# Antibody Fv variants against a HicB-like antitoxin domain protein

The target is a HicB-like antitoxin of toxin-antitoxin system domain-containing protein.

Target sequence: MMKFTVILEEGEDGYIIAHVPALKGCHTQGKTRDEALKNAKEAIEAYIGSLKKHNEPVPEDVNAVVIDA

Starting Fv, with heavy chain (HC) and light chain (LC) each numbered sequentially: VH: QVQLVESGGGVVRPGRSLRLSCAASGFTFSDYTMNWVRQAPGKGLEWVAYISYDSSQKYYRDSVKGRFTISRDDSKNTLYLQMNSLRTEDTAVYYCARYDYDEDGDFRILLGMEVWGLGTTVTVSS VL: DIVMTQSPLSLSVTPGEPASISCRSSQSLVYGKNAKLLDWYLQKPGHSPQLLIYLGSNRASGVPDRFSGSGSGTEYTLKISRVEAEDVGVYYCMQRYQTPYTFGQGTKLEIK

Structure prediction before any mutation:
Amino acid sequence: MMKFTVILEEGEDGYIIAHVPALKGCHTQGKTRDEALKNAKEAIEAYIGSLKKHNEPVPEDVNAVVIDA
Amino acid sequence: QVQLVESGGGVVRPGRSLRLSCAASGFTFSDYTMNWVRQAPGKGLEWVAYISYDSSQKYYRDSVKGRFTISRDDSKNTLYLQMNSLRTEDTAVYYCARYDYDEDGDFRILLGMEVWGLGTTVTVSS
Amino acid sequence: DIVMTQSPLSLSVTPGEPASISCRSSQSLVYGKNAKLLDWYLQKPGHSPQLLIYLGSNRASGVPDRFSGSGSGTEYTLKISRVEAEDVGVYYCMQRYQTPYTFGQGTKLEIK
């Protein structure tokens, strides 16, 4: 399994939000860190599965920091 | 114990060069993105440059581009900043800082710059 | 470059009382849906900076729970619920939404 950089954030009411910068629009949440990461793993697998089904390249992971022009 | 120690600072005249080193210990250096941050006397913090863990990405603030080069030698657990064509406005304390992650199974969980060195002083004066 | 503006630049607080420091950015620091790419640092006198808050509201390891971060978009706040003598120093916000990373000017906190 490829390792992805994840940005964790605490939302309102204590929910945890997980963002996956390498995969545009990929974010999930859970009541705990573990739940948010489990959901992120499932979302990543679905995202990559969709890319492969449509013959689209899987993005490489971005480094530890979001870089934008 | 996780530690960063900078060295190589000194007093030089404008136009000269210095090379800063940051010796890392107590962690697997090759896993971490590293930063240089400086602080002019009596002034605030200013980010200078970073280098990714695999050295594939290097970024600089505009005022140092073309003059400074960030590099690393993972076999020596050392981060470097080569400073050429020094100017008086480069006078500062220079810190190295580690960008931290939690490892969690298949993920690198991004944190912030939690580990900082003690700083090394660069003075550029005529 | 993203400009970070802190206020106040100086703060004098009686021990046990709250303090609040604000930080405004020249553009939104929100990545994706809700990731806030702003950190807070404290530099105690004679020391290197230390991370207090990362990604808007997460306390760094070992940081007391009297420190809290909040905000979104272009406006962010660091609050100290009960100031202690060890909290003296200069507080900086920093954006890491895009390079070059930029800090606010700093807020000096002193004890009355």

All structures and binding effects described here are computed, not measured.

## Trial 1

With HC Phe107 to Glu and LC Thr99 to Met in place, predicted binding falls relative to the starting design, which remains the reference. Neither has a reliable modelled pose, so contacts cannot explain the decline.

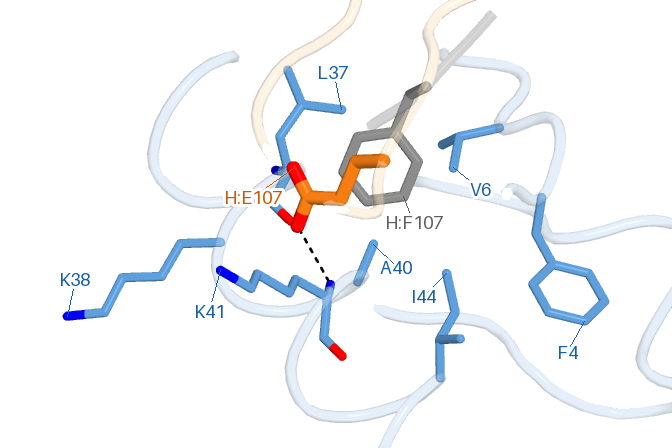
HC Phe107 to Glu near target Phe4, Val6, Leu37 and Lys41, with the old side chain gray, the new one orange and target residues blue. Dashes in these pictures mark polar contacts in a single prediction; some don't hold up in repeat predictions, and the text doesn't count them.

## Trial 2

The LC Tyr31 to Asn variant is predicted to perform worse against the target than the reference, which is kept. Its placement is uncertain, although the result suggests that a small amide cannot substitute for this CDR-L1 ring.

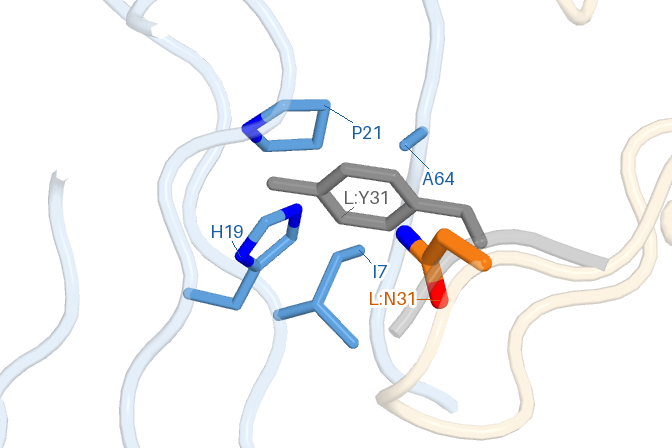
LC Tyr31 to Asn near target Ile7, His19 and Pro21, with the old binder superposed on the new pose.

## Trial 3

LC Ser57 to Met, when placed in the reference, seems inconsequential for predicted binding. The pose remains unresolved, and this CDR-L2 replacement is not carried forward.

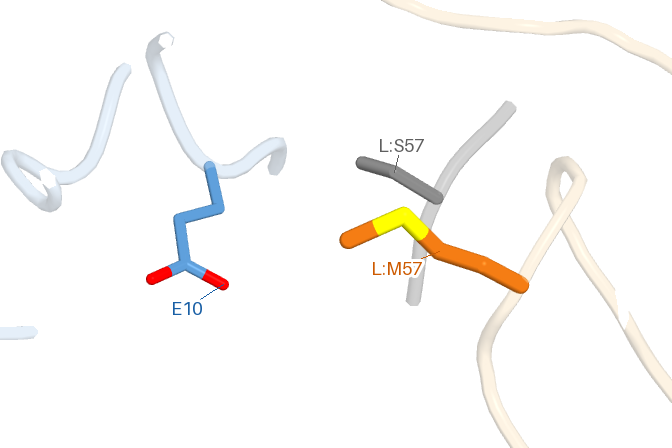
LC Ser57 to Met, shown with target Glu10.

## Trial 4

With LC Ala35 to Glu in place, computed binding falls. The replacement adds bulk and negative charge to CDR-L1, but without a dependable pose the cause is unclear. The alanine stays.

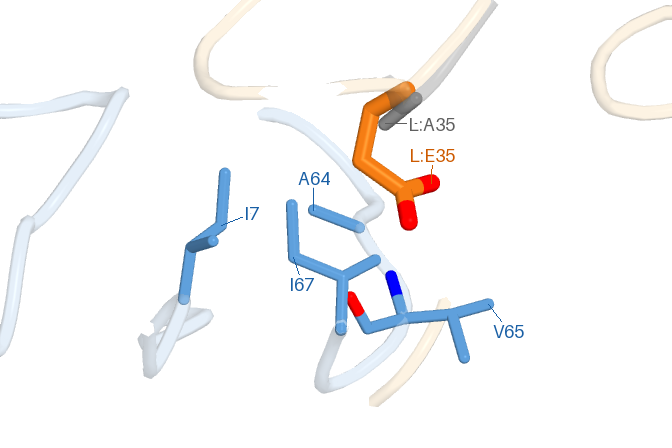
LC Ala35 to Glu near target Ile7, Val65 and Ile67, with the old binder superposed on the new pose.

## Trial 5

The variant combining HC Tyr101 to Thr and LC Tyr31 to Arg is predicted to perform worse than the reference and is dropped. Each replacement removes an aromatic ring, but the complex is too uncertain to reveal any lost interaction.

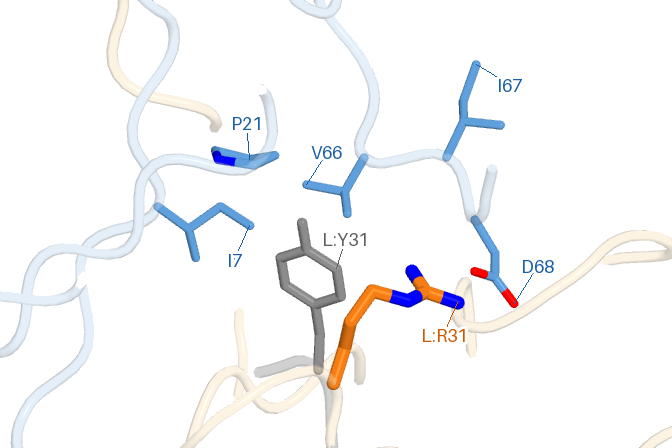
LC Tyr31 to Arg, shown with target Ile7, Pro21, Val66, Ile67 and Asp68.

## Trial 6

Placed together in the reference, HC Asp102 to Glu and HC Asp106 to Phe appear favorable to predicted binding. This variant becomes the reference.

A defined pose now emerges. In CDR-H3, HC Glu102 forms a salt bridge with target Arg33. HC Phe106 makes a main-chain hydrogen bond with target Phe4 and rests against target Phe4, Lys41 and Ile44. The longer acid may reach the arginine more easily, and the ring probably suits nonpolar surface better than aspartate does. Their individual contributions are not separated.

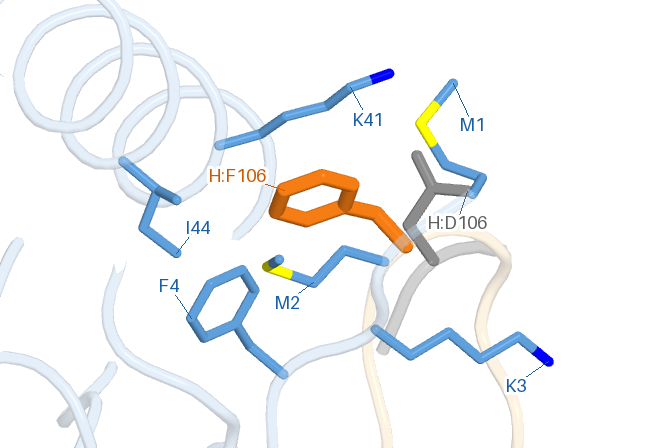
HC Asp106 to Phe, shown with target Met1, Phe4, Lys41 and Ile44.

## Trial 7

With HC Phe106 to Pro and LC Tyr31 to Ala in place, predicted binding falls, and the reference stands. The pose becomes uncertain again. The pair removes the HC ring that lies against target Phe4, Lys41 and Ile44 and the LC ring that meets target Val66, and either loss could be responsible.

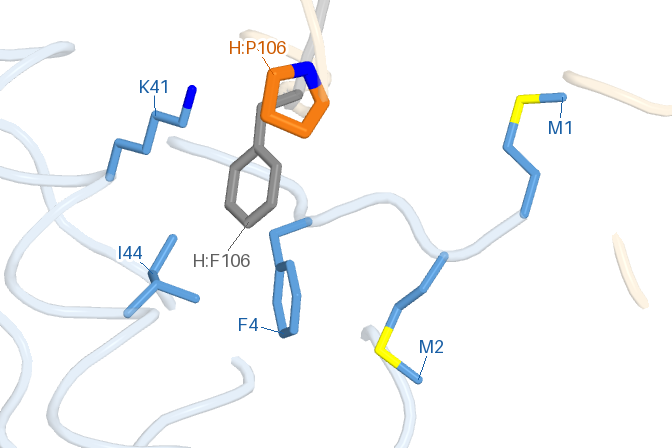
HC Phe106 to Pro, shown with target Met1, Phe4, Lys41 and Ile44.

## Trial 8

The HC Phe107 to Leu variant is predicted to perform far better against the target than the reference, and takes its place.

Phenylalanine contacts target Phe4 and Val6 on a strand and Leu37, Ala40, Lys41 and Ile44 on a helix. Leucine keeps only Val6, Leu37 and Lys41, but its neighbors adjust. HC Asp104 gains a salt bridge with target Lys41, HC Arg108 meets target Lys3, and HC Phe106 trades packing against target Phe4 for Glu45. HC Ile109 loses contact with target Val6. The smaller hydrophobic side chain may let the whole loop settle more favorably.

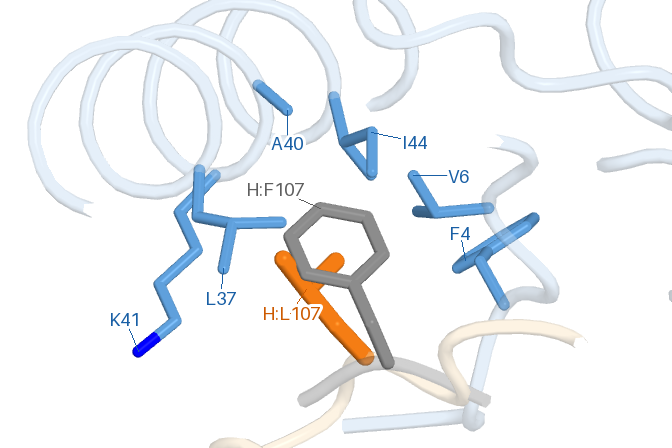
HC Phe107 to Leu, shown with target Phe4, Val6, Leu37, Ala40, Lys41 and Ile44.

## Trial 9

HC Tyr99 to Asp and LC Tyr101 to His, introduced together, seem favorable to computed binding, and both enter the reference. HC position 99 has no persistent target contact before or after, and LC His101 gives up the tyrosine's marginal contact with target Ala64. Direct contacts therefore do not explain the gain.

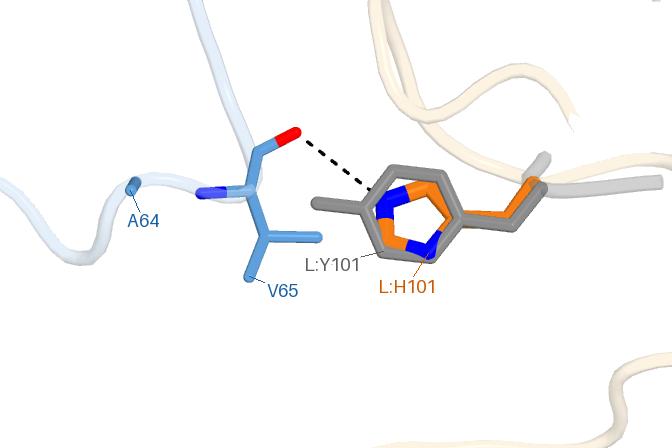
LC Tyr101 to His, shown with target Ala64 and Val65.

## Trial 10

With HC Arg108 to His in place, predicted binding falls sharply, so arginine is retained.

Histidine preserves the main-chain hydrogen bonds with target Phe4 and Val6 but lies against target Val65 instead of Lys3, and the Fv moves. The salt bridges from HC Glu102 to target Arg33 and from HC Glu103 to target Lys3 break, and HC Leu107 leaves target Leu37. New contacts with target Lys3, Val66 and Asp68 apparently fail to compensate. The long arginine side chain may help position the loop.

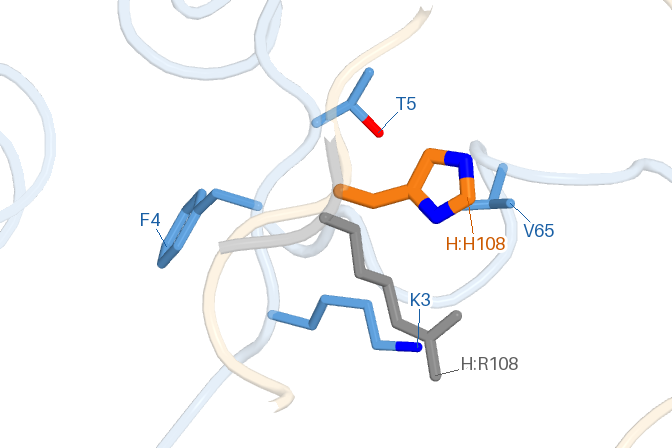
HC Arg108 to His, shown with target Lys3, Phe4, Thr5 and Val65.

## Trial 11

The variant carrying HC Leu107 to Phe and LC Arg96 to Met is predicted to perform far worse than the reference and is set aside.

The ring adds contact with target Ile44, and LC Tyr97 gains a main-chain hydrogen bond with target Val65. However, HC Asp104 loses its salt bridge with target Lys41, and HC Phe106 leaves target Met1. Either residue at LC position 96 only grazes target Ala64 and Val65. The result agrees with the preference for leucine in trial 8, although the LC replacement may contribute.

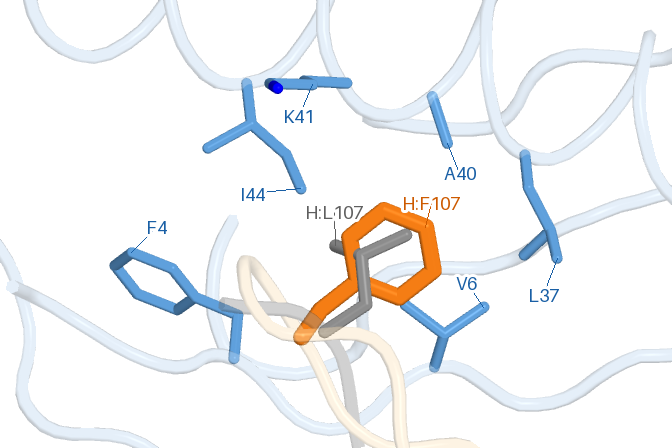
HC Leu107 to Phe, shown with target Val6, Leu37, Lys41 and Ile44.

## Trial 12

In the reference, HC Glu102 to Trp together with LC His101 to Glu appears strongly unfavorable to predicted binding. Neither is kept.

Tryptophan lies against target Arg33 and Leu37 but cannot form the salt bridge, and HC Leu110 loses contact with target Ile7. LC position 101 still makes no lasting target contact. Nonpolar contact may be a poor exchange for the charge pair, though an indirect effect of LC Glu101 is also possible.

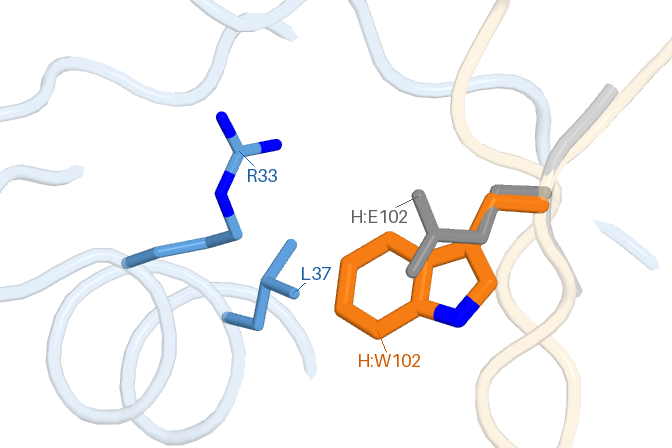
HC Glu102 to Trp, shown with target Arg33 and Leu37.

## Trial 13

With HC Phe106 to Pro and LC Tyr31 to Asp in place, modelled binding drops steeply, leaving the reference unchanged.

Proline keeps the main-chain hydrogen bond with target Phe4 and contact with Met1 and Lys41, but no longer reaches Ile44 or Glu45. LC Asp31 loses the tyrosine's contacts with target His19, Pro21 and Ile67. The Fv is displaced, and the backbone of LC Ala35 loses its hydrogen bond to target Glu9. Reduced packing at both sites is a plausible cause.

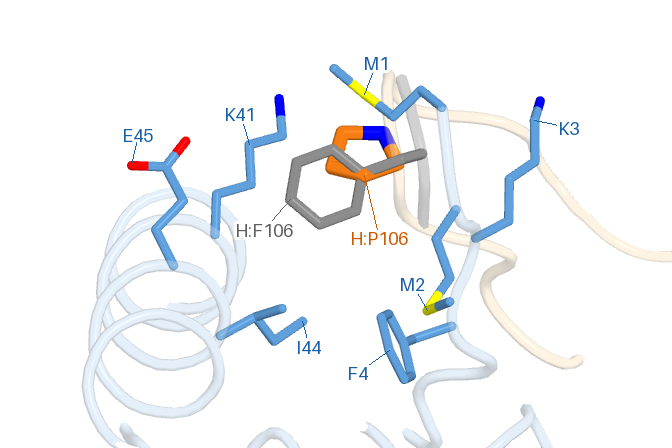
HC Phe106 to Pro, shown with target Met1, Phe4, Lys41, Ile44 and Glu45.

## Trial 14

The variant with HC Gln57 to Asn and HC Arg108 to Glu is predicted to perform far worse than the reference and is not adopted.

In CDR-H2, HC Asn57 loses only glancing contacts with target Asp61 and Asn63. HC Glu108 keeps the main-chain hydrogen bonds but leaves target Lys3, and the pose changes. The parallel with histidine in trial 10 points to the loss of arginine, although this pair does not isolate it.

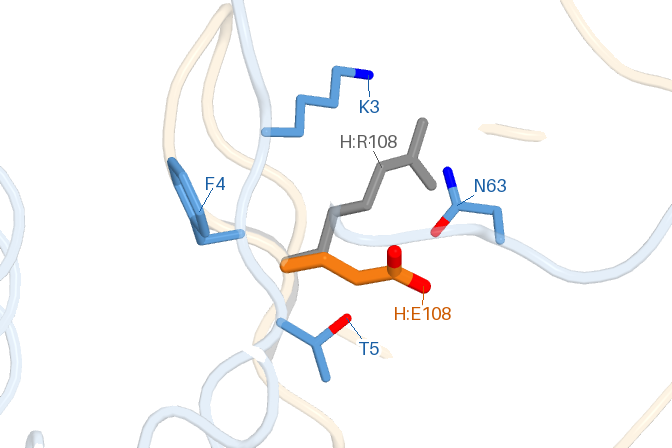
HC Arg108 to Glu, shown with target Lys3, Phe4, Thr5 and Asn63.

## Trial 15

HC Ile109 to Trp, when placed in the reference, seems highly unfavorable to predicted binding and is rejected. Isoleucine sits against target Leu8 and Leu37, whereas the tryptophan variant cannot be reliably positioned. The indole is probably too large for this site between strand and helix.

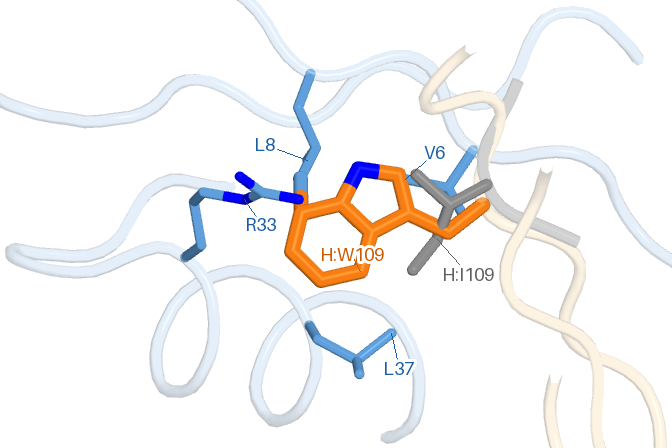
HC Ile109 to Trp, shown with target Val6, Leu8, Arg33 and Leu37.

## Final design and target preferences

The best design is the trial 9 variant, predicted to bind far better than the start. It carries HC Tyr99 to Asp, HC Asp102 to Glu, HC Asp106 to Phe, HC Phe107 to Leu and LC Tyr101 to His.

Final sequence: VH: QVQLVESGGGVVRPGRSLRLSCAASGFTFSDYTMNWVRQAPGKGLEWVAYISYDSSQKYYRDSVKGRFTISRDDSKNTLYLQMNSLRTEDTAVYYCARDDYEEDGFLRILLGMEVWGLGTTVTVSS VL: DIVMTQSPLSLSVTPGEPASISCRSSQSLVYGKNAKLLDWYLQKPGHSPQLLIYLGSNRASGVPDRFSGSGSGTEYTLKISRVEAEDVGVYYCMQRYQTPHTFGQGTKLEIK

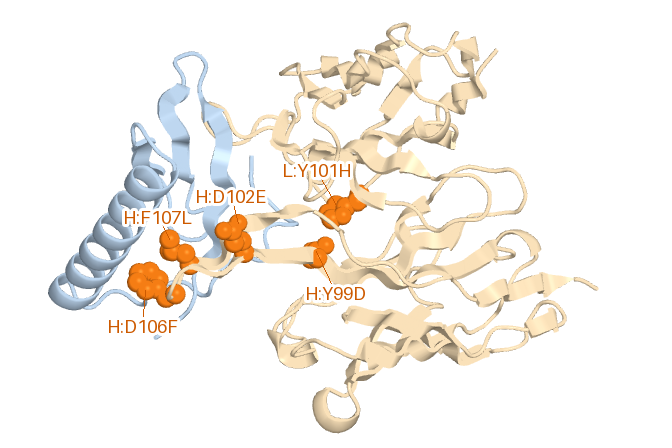
The final complex, with the target pale blue, the binder pale orange and side chains that differ from the start as orange spheres.

The predictions favor a CDR-H3 whose backbone, at HC positions 106, 108 and 110, pairs with the target strand at Phe4 and Val6. Its hydrophobic side chains need to be sized to their sites: an aromatic ring at HC 106 for target Met1, Lys41, Ile44 and Glu45, leucine at HC 107 for target Val6 and Leu37, and isoleucine at HC 109 for target Leu8 and Leu37. Arginine is preferred at HC 108, alongside target Lys3. Around this core, acidic HC Glu102, Glu103 and Asp104 pair with target Arg33, Lys3 and Lys41, respectively.

The models also favor tyrosine at LC 31, against target His19, Pro21 and Ile67. LC Leu37 and LC Leu55 add nonpolar contact with target Ile67 and Ile7, and the LC Ala35 backbone bonds to target Glu9. HC Asp99 and LC His101 are favored as a pair, for reasons the contacts do not reveal.

The predictions argue against large aromatics at HC 107 and 109, histidine at HC 108, asparagine at LC 31 and glutamate at LC 35. Less directly, paired replacements also weigh against removing the acid at HC 102 or the ring at HC 106.